User: A loop lysine, the one that carries the lipoyl group in this protein family, marks this site on the glycine cleavage system H protein from unclassified Coxiella.

The target sequence is MKRWLGSLSEELRYSKSHEWIQRESNGIFTVGITDFAQEQMGDLVYVELPDVDSRVVVNDTVAVLESVKTASDVYSPFMGKIVAINKKLQEDPSLISRSPYGEGWIYRIKADNENEFDKLLSSESYKILTKI

The starting 86-residue minibinder is MSEAQKLAKKLLEAAKAGKPIEAVIDGKKVTLEMLLEPEEAEKLEKFNLDGMIYAAASHEINGKSYSVRPHNKNGKWELRKRELPQ

Structure prediction before any mutation:
């Protein structure tokens, strides 16, 4: 059964700060930035990743992205603990641009309260935010 | 509001206007040249991207070019500076 057919999936949820969030298992979620957001930044040249096992609250800055013309902060949608980072981004930030919803994932977080996922934007609501 | 946060807001407005601004960086008055085009800056604001994407600017000191990049580190705003290649 196909559960994913495009750049914006019904199985993903989104934040108003343009992160996408994918449910994994055991209260763990994968987070990245949307294709729309990365397009506005230009070519990424630097990624600052968080420390694994660090704790965060909602809207904490978890990662930093830089291009020649912009800087950006990647925020946490949850209170929780960072459990994984995409180390490939340290050597190849362009993965975020080439595969924002796949190989360009940024971090994984163990959420203190998994139910916060259901409060995030659906793909429909996110499309309205970006008017795509 | 911190000086870094104030500058981040000024950079977005200046980029939208397509005009450089004067600022004090490392104790020196410099002219900050916008790196985003006005249309790019307008788009950040229009789509609520300005809460996570910040405009950078360039300036010169002693013939060397630098950029300044605002960051919001958990409510503590800072400016990061990079020397640009010649």
């Amino acid at each position: 059964m196909k559960r994913w057919l495009g750049s914006l999936s019904e199985e993903l949820r989104y934040s108003k700060s343009h992160e996408w969030i994918q449910r994994e298992s055991n209260g763990i979620f994968t987070v990245g930035i949307t294709d729309f957001a990365q397009e506005q930044m230009g070519d990424l040249v630097y990624v600052e990743l968080p420390d694994v096992d660090s704790r965060v609250v909602v809207n904490d800055t978890v990662a930093v992205l830089e291009s020649v013309k912009t800087a950006s902060d990647v925020y946490s949608p949850f209170m929780g603990k960072i459990v994984a980072i995409n180390k490939k981004l340290q050597e190849d930030p362009s993965l975020i641009s080439r595969s924002p919803y796949g190989e360009g994932w940024i971090y994984r977080i163990k959420a203190d309260n998994e139910n916060e996922f259901d409060k995030l934007l659906s793909s429909e609501s996110y499309k309205i935010l970006t008017k795509i | 509001m911190s000086e870094a946060q104030k500058l981040a807001k000024k950079l977005l407005e200046a980029a939208k206007a397509g005009k450089p601004i004067e600022a004090v960086i490392d104790g020196k008055k410099v002219t900050l040249e916008m790196l985003l085009e006005p249309e790019e800056a307008e788009k950040l604001e229009k789509f609520n991207l300005d809460g996570m994407i910040y405009a950078a600017a360039s300036h010169e000191i002693n013939g060397k070019s630098y950029s300044v990049r605002p960051h919001n580190k958990n409510g503590k705003w800072e400016l990061r500076k990079r020397e640009l290649p010649q």

How does the binder meet that lysine?

Model: Binder Leu35, Leu36 and Ala56 lie against it, at target Lys69, and binder Glu40 pairs with its charge. All structures and binding effects here are computed, not measured, and may be mistaken. Each step mutates the incumbent, the best binder so far, and is compared with it.

User: What does p.Met52Asn/p.Arg82Ala do?

Model: It is predicted to be neutral, so the start remains the incumbent. Loop residue 52 trades contact with target His18 for a hydrogen bond to the target Ser17 backbone. Strand residue 82 gives up its salt bridge to target Glu66, which may be dispensable or offset by Asn52.

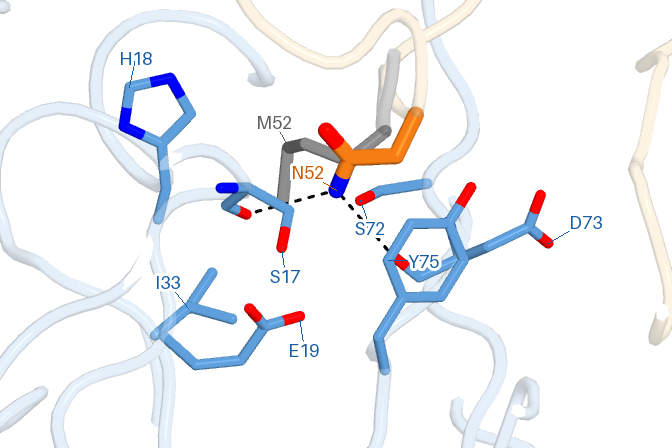
The p.Met52Asn site, with the old side chain gray, the new one orange, and target residues including Ser17, His18 and Asp73 blue. In every panel, a dashed line is a polar contact in that particular model; the text counts only contacts that most of the models share.

User: And p.Phe47Tyr/p.Tyr54Asp/p.His71Phe?

Model: A large predicted loss. Helix residue 47 keeps only target Phe36. In the loop, Asp54 puts a negative charge beside target Asp73, where tyrosine makes a hydrogen bond. On the strand, Phe71 cannot reproduce histidine's bonds to target Glu66 and Asp73. Both changes plausibly suit this acidic patch poorly.

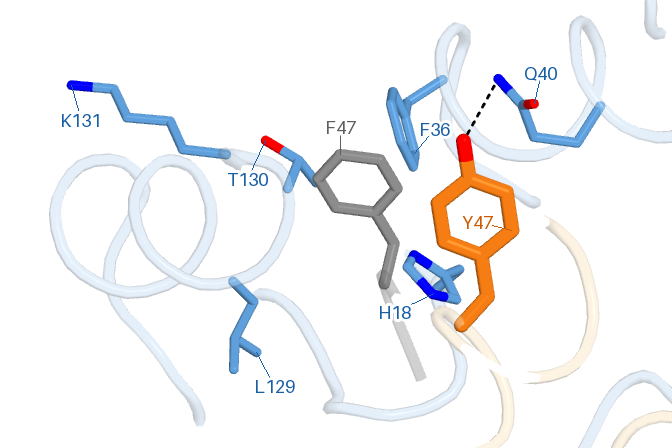
The p.Phe47Tyr site, with target Phe36, Leu129 and Thr130.

User: What about p.Glu40Met/p.Lys73Gly?

Model: It is predicted to bind far worse, with no reliable placement. The mutations remove the charges that pair helix residue 40 with target Lys69 and strand residue 73 with target Glu48. Either could matter.

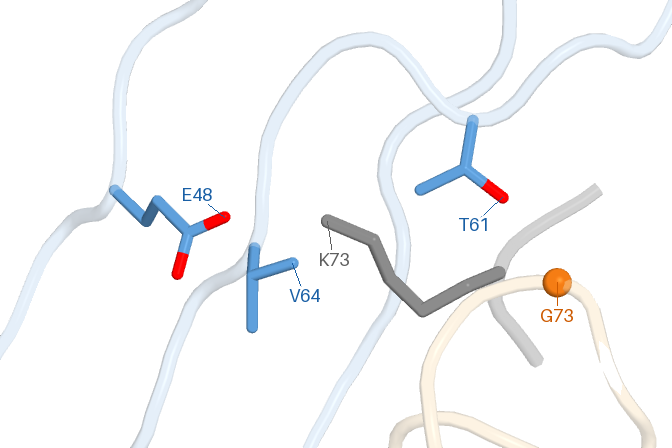
The p.Lys73Gly variant laid onto the earlier pose, near target Glu48, Thr61 and Val64.

User: How does p.Leu36Tyr/p.Glu40Gln/p.His71Thr fare?

Model: The prediction is strongly deleterious. Loop residue 36 still covers target Lys69 and Thr70, but uncharged Gln40 only grazes that lysine. Thr71 seems too short for histidine's hydrogen bonds to the target acids.

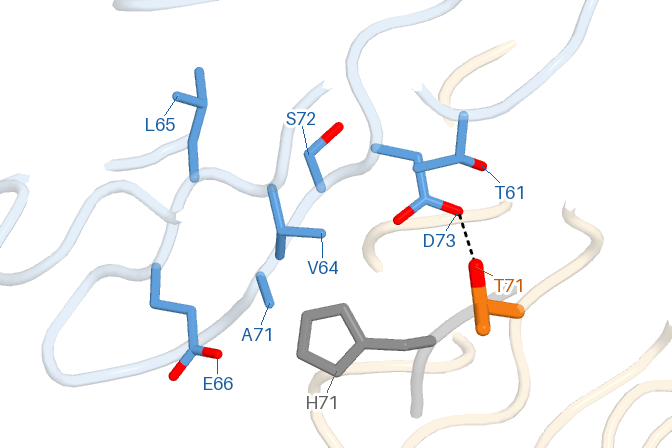
The p.His71Thr site, with target Val64, Glu66 and Asp73.

User: Next, p.Leu36Asp/p.Tyr54Thr?

Model: Predicted binding is far worse, and the pose is uncertain. Aspartate replaces a greasy contact with target Lys69 and Thr70, while threonine lacks tyrosine's reach toward target Asp73 and Tyr75.

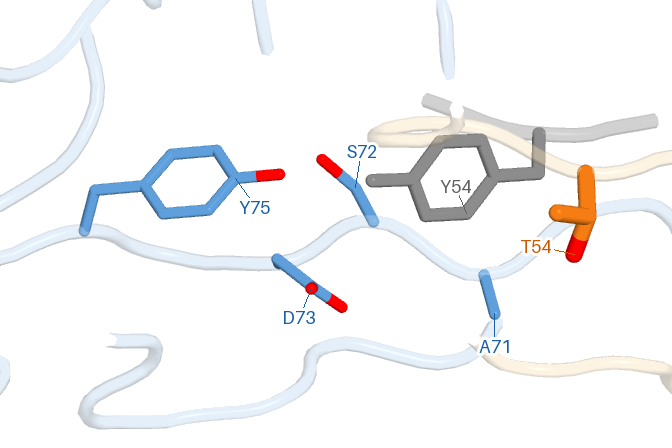
The p.Tyr54Thr site, with target Ala71, Asp73 and Tyr75.

User: And p.Leu36Asp/p.Glu42Lys/p.Tyr54Val?

Model: This brings a large predicted loss, again without a dependable pose. Helix residue 42 has no lasting target contact to begin with, so suspicion falls on Asp36 and the missing ring at 54, without separating them.

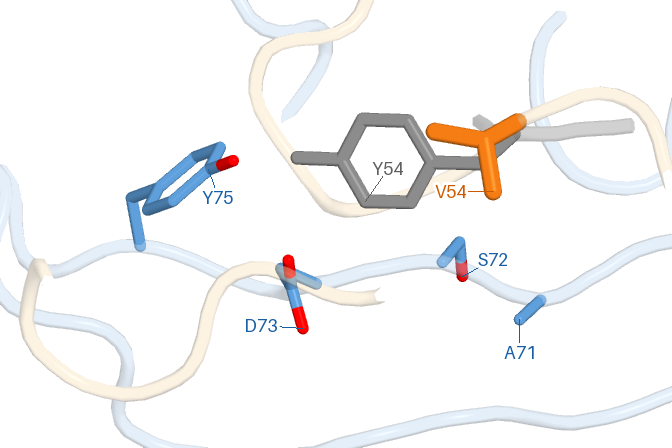
The p.Tyr54Val variant laid onto the earlier pose, near target Ala71, Asp73 and Tyr75.

User: What follows from p.Met52Gln/p.His71Lys?

Model: The pair is predicted to be strongly deleterious. Gln52 keeps its backbone bond to target Asp73 but leaves target His18 and Tyr75. Lys71 finds no stable partner despite the nearby acids, suggesting that histidine's shape counts for more than a positive charge would.

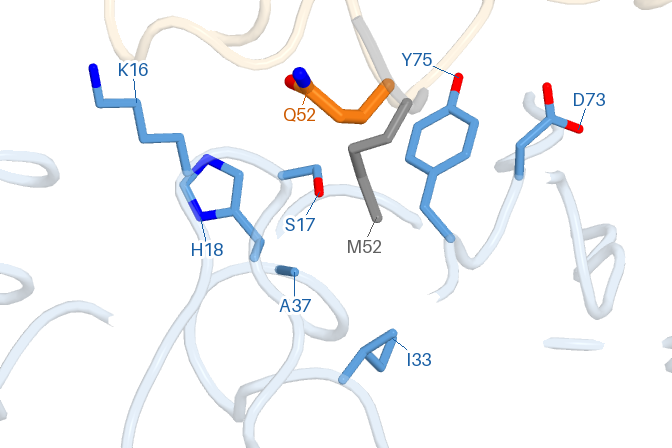
The p.Met52Gln site, with target Ser17, His18 and Tyr75.

User: How about p.Lys43Gly/p.Lys73Thr/p.Arg80Tyr?

Model: It is predicted to bind far worse. Strand residues 73 and 80 both lose their salt bridges to target Glu48, and Tyr80 rests against target Glu66 instead. Gly43 gives up only a faint contact with target Gln40, though glycine may also loosen its helix.

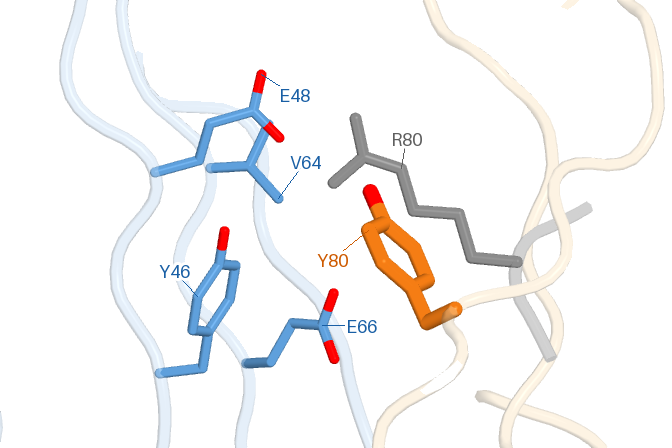
The p.Arg80Tyr site, with target Tyr46, Glu48 and Glu66.

User: And p.Leu35Lys/p.Arg80Lys?

Model: A predicted loss. Loop residue 35 still touches target Lys69, but now brings a like charge. Lys80 fails to keep the bridge to target Glu48, perhaps because it lacks arginine's reach and forked tip.

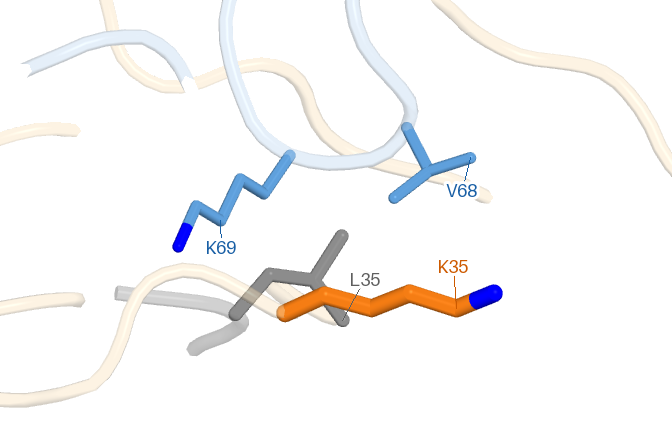
The p.Leu35Lys site, with target Val68 and Lys69.

User: What does p.Lys73Glu/p.Asn74Ser/p.Arg80Asn give?

Model: Predicted binding is far worse. Residues 73 and 80 both lose target Glu48, and loop residue 74 lets go of target Asp60 and Thr61. New links from Asn80 to target Glu66 and binder Arg69 to target Glu48 apparently do not compensate.

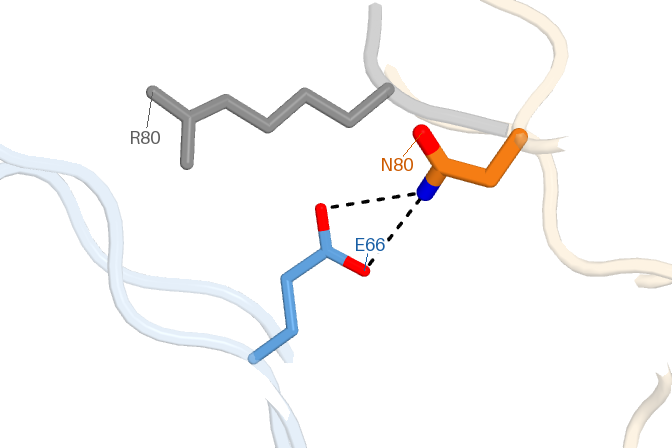
The p.Arg80Asn site near target Glu66, with the old binder laid onto the new pose.

User: What about p.Leu49Lys/p.Ile53Phe/p.Ala55Tyr?

Model: These loop mutations are predicted to be strongly deleterious. Leu49 nestles among target His18, Phe36, Ala37 and Gln40, a largely nonpolar patch that lysine abandons. Phe53 keeps target Met41 but loses target Thr70, and Tyr55 only brushes target Lys69, much as alanine does.

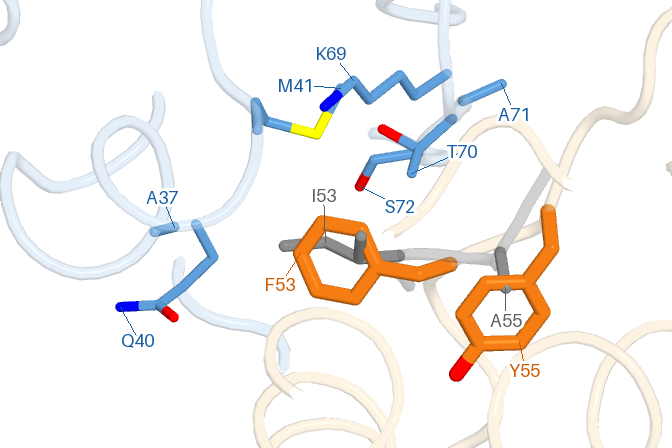
The p.Ile53Phe/p.Ala55Tyr sites, with target Met41, Lys69 and Thr70.

User: And p.Ala56Lys/p.Arg82Lys?

Model: It is predicted to bind worse. Loop residue 56 keeps its backbone bond to target Lys69 and gains a salt bridge to target Glu66, while residue 82 loses its own. Binder Leu49 also slips off target Phe36. The contacts do not clearly explain the outcome.

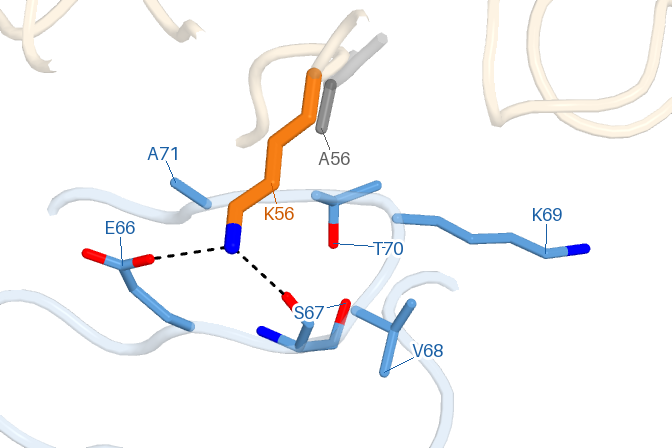
The p.Ala56Lys site, with target Glu66, Ser67 and Lys69.

User: How does p.Arg80Gln/p.Arg82His do?

Model: The predicted loss is large. Gln80 loses target Glu48, and His82 touches target Glu66 without a salt bridge. Since alanine at 82 is tolerated in the first step, Arg80 looks the likelier cause.

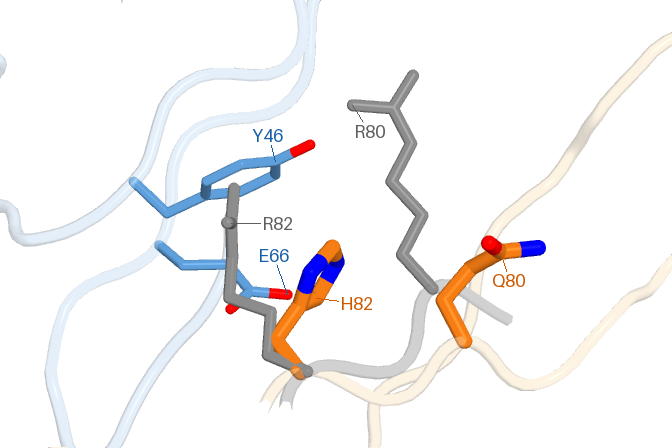
The p.Arg80Gln/p.Arg82His sites near target Tyr46 and Glu66, with the old binder laid onto the new pose.

User: Next, p.Phe47Lys/p.Ile53Leu/p.Asn72Ser?

Model: It is predicted to bind far worse. Lys47 leaves target Phe36, and Leu53 retains only target Met41, so nonpolar contact probably suffers. Strand residue 72 still bonds to target Thr61 but no longer to target Asp73.

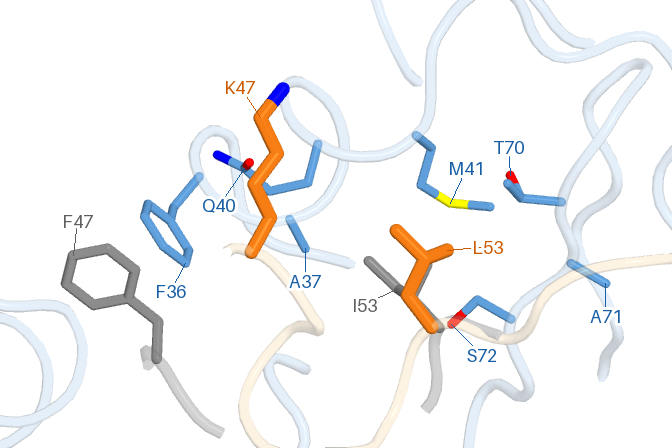
The p.Phe47Lys/p.Ile53Leu sites, with target Phe36, Met41 and Thr70.

User: And p.Leu35Ile/p.Leu36Gln/p.Arg80Gln?

Model: A large predicted loss, with no trustworthy pose. Both leucines against target Lys69 change, and the charge facing target Glu48 disappears, so the cause cannot be singled out.

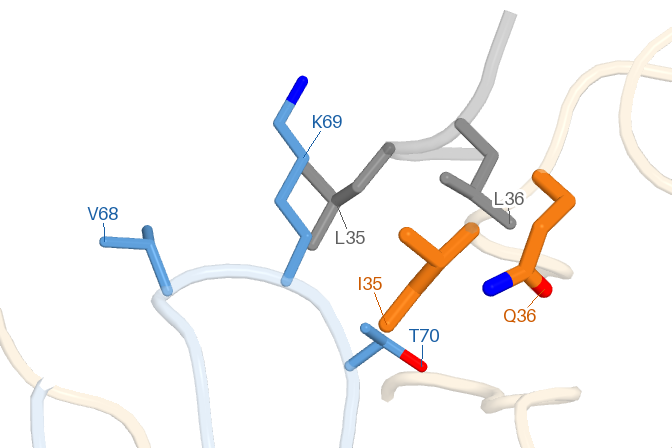
The p.Leu35Ile/p.Leu36Gln sites, with target Val68, Lys69 and Thr70.

User: What about p.Phe47Tyr/p.Arg69Ala?

Model: This is predicted to be beneficial and becomes the incumbent. Tyr47 stays against target Phe36 and trades target Thr130 for Lys131. Strand residue 69 gives up a salt bridge to target Glu66 and bonds to the target Ser67 and Val68 backbone, so those appear unnecessary. The contacts do not explain the gain, and neither mutation is tested alone.

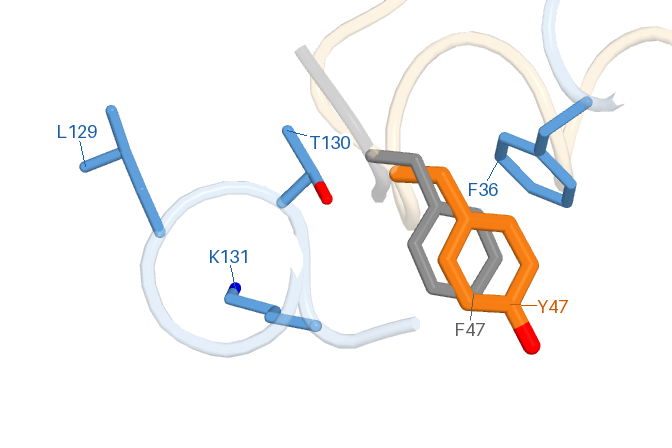
The p.Phe47Tyr site, with target Phe36, Thr130 and Lys131.

User: What does p.Glu40Asp/p.Tyr47His/p.Met52Tyr do?

Model: It is predicted to bind better, and all three mutations are carried forward. Asp40 preserves the salt bridge to target Lys69. His47 keeps a ring against target Phe36 and adds hydrogen bonds to the target Thr130 and Lys131 backbone, which may help. Tyr52 lies against target Ser17 and His18, its backbone bond shifting from target Asp73 to Ser72. No mutation can take sole credit.

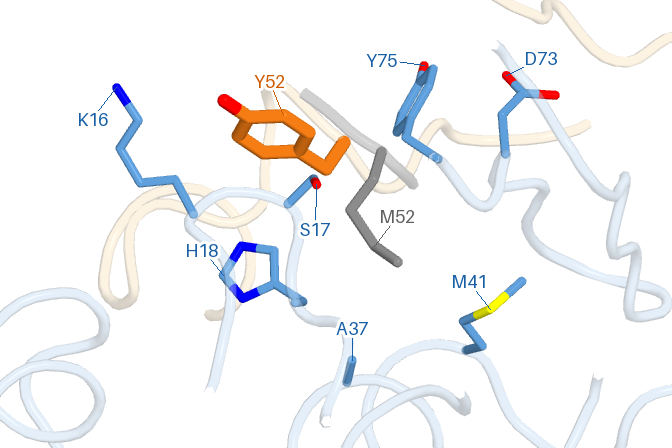
The p.Met52Tyr site, with target Ser17, His18 and Tyr75.

User: And p.Tyr54Trp/p.Pro70His/p.Lys73Gln?

Model: The prediction is strongly deleterious, with the placement unresolved. Gln73 removes a charge facing target Glu48. Bulkier Trp54 might disturb the backbone bond to target Ala71, which strand residue Pro70 only skims in the incumbent.

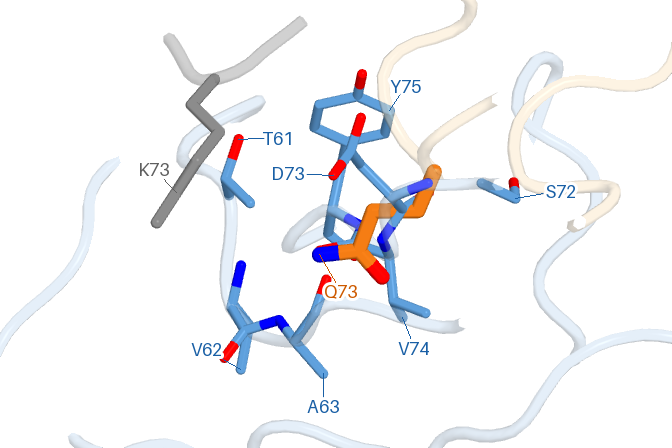
The p.Lys73Gln variant laid onto the earlier pose, near target Thr61, Asp73 and Tyr75.

User: How about p.Leu36Ile/p.Lys73Gln/p.Arg82Tyr?

Model: Predicted binding is far worse, and no clear pose emerges. The charges facing target Glu48 from 73 and target Glu66 from 82 are gone, and the side chain against target Lys69 changes shape. Every variant replacing Lys73 fares badly, though always alongside other mutations.

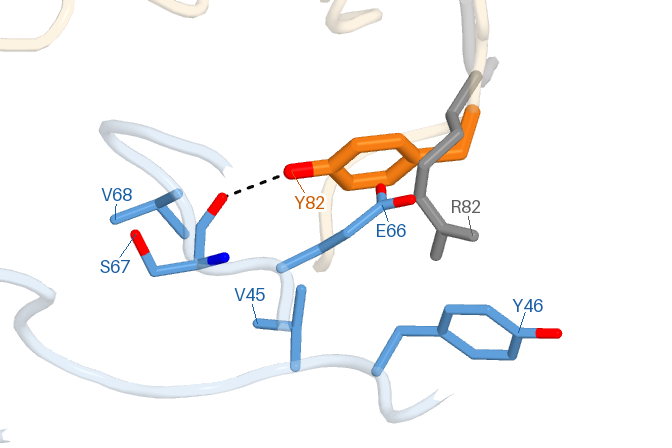
The p.Arg82Tyr site, with target Tyr46, Glu66 and Val68.

User: Which design comes out best?

Model: The one carrying p.Glu40Asp/p.Phe47His/p.Met52Tyr/p.Arg69Ala, which is predicted to bind far better than the start and has a confidently modelled interface.

Its sequence is MSEAQKLAKKLLEAAKAGKPIEAVIDGKKVTLEMLLEPEDAEKLEKHNLDGYIYAAASHEINGKSYSVAPHNKNGKWELRKRELPQ

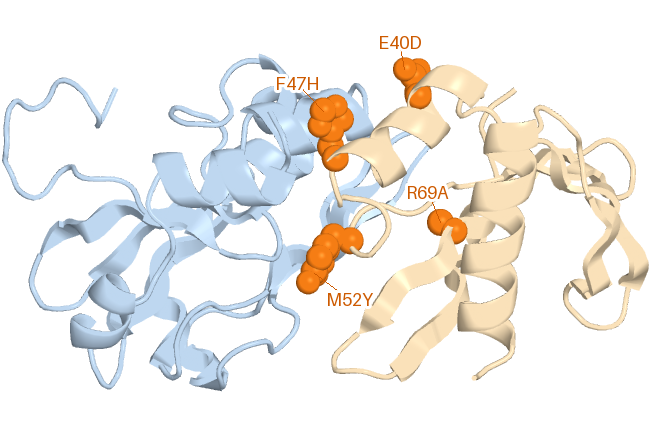
The final complex, with the target pale blue, the binder pale orange and side chains that differ from the start as orange spheres.

User: What does this target want from a binder?

Model: With the caution that every step combines mutations, the predictions favor surrounding target Lys69 with binder leucines at 35 and 36 and an acid at 40. They favor a ring at binder 47 against target Phe36, with Leu49 and Ile53 covering the nonpolar patch around target Phe36 and Met41. Binder Tyr54 and Ala56 pair with the target backbone, while position 52 is more permissive.

On the acidic face, they favor binder His71 bonding to target Glu66 and Asp73, and binder Lys73 and Arg80 pairing with target Glu48. The salt bridges from binder 69 and 82 seem less important.

They argue against lysine at binder 47 or 49, an acid at 54, replacing His71, and removing the charges at 40, 73 or 80.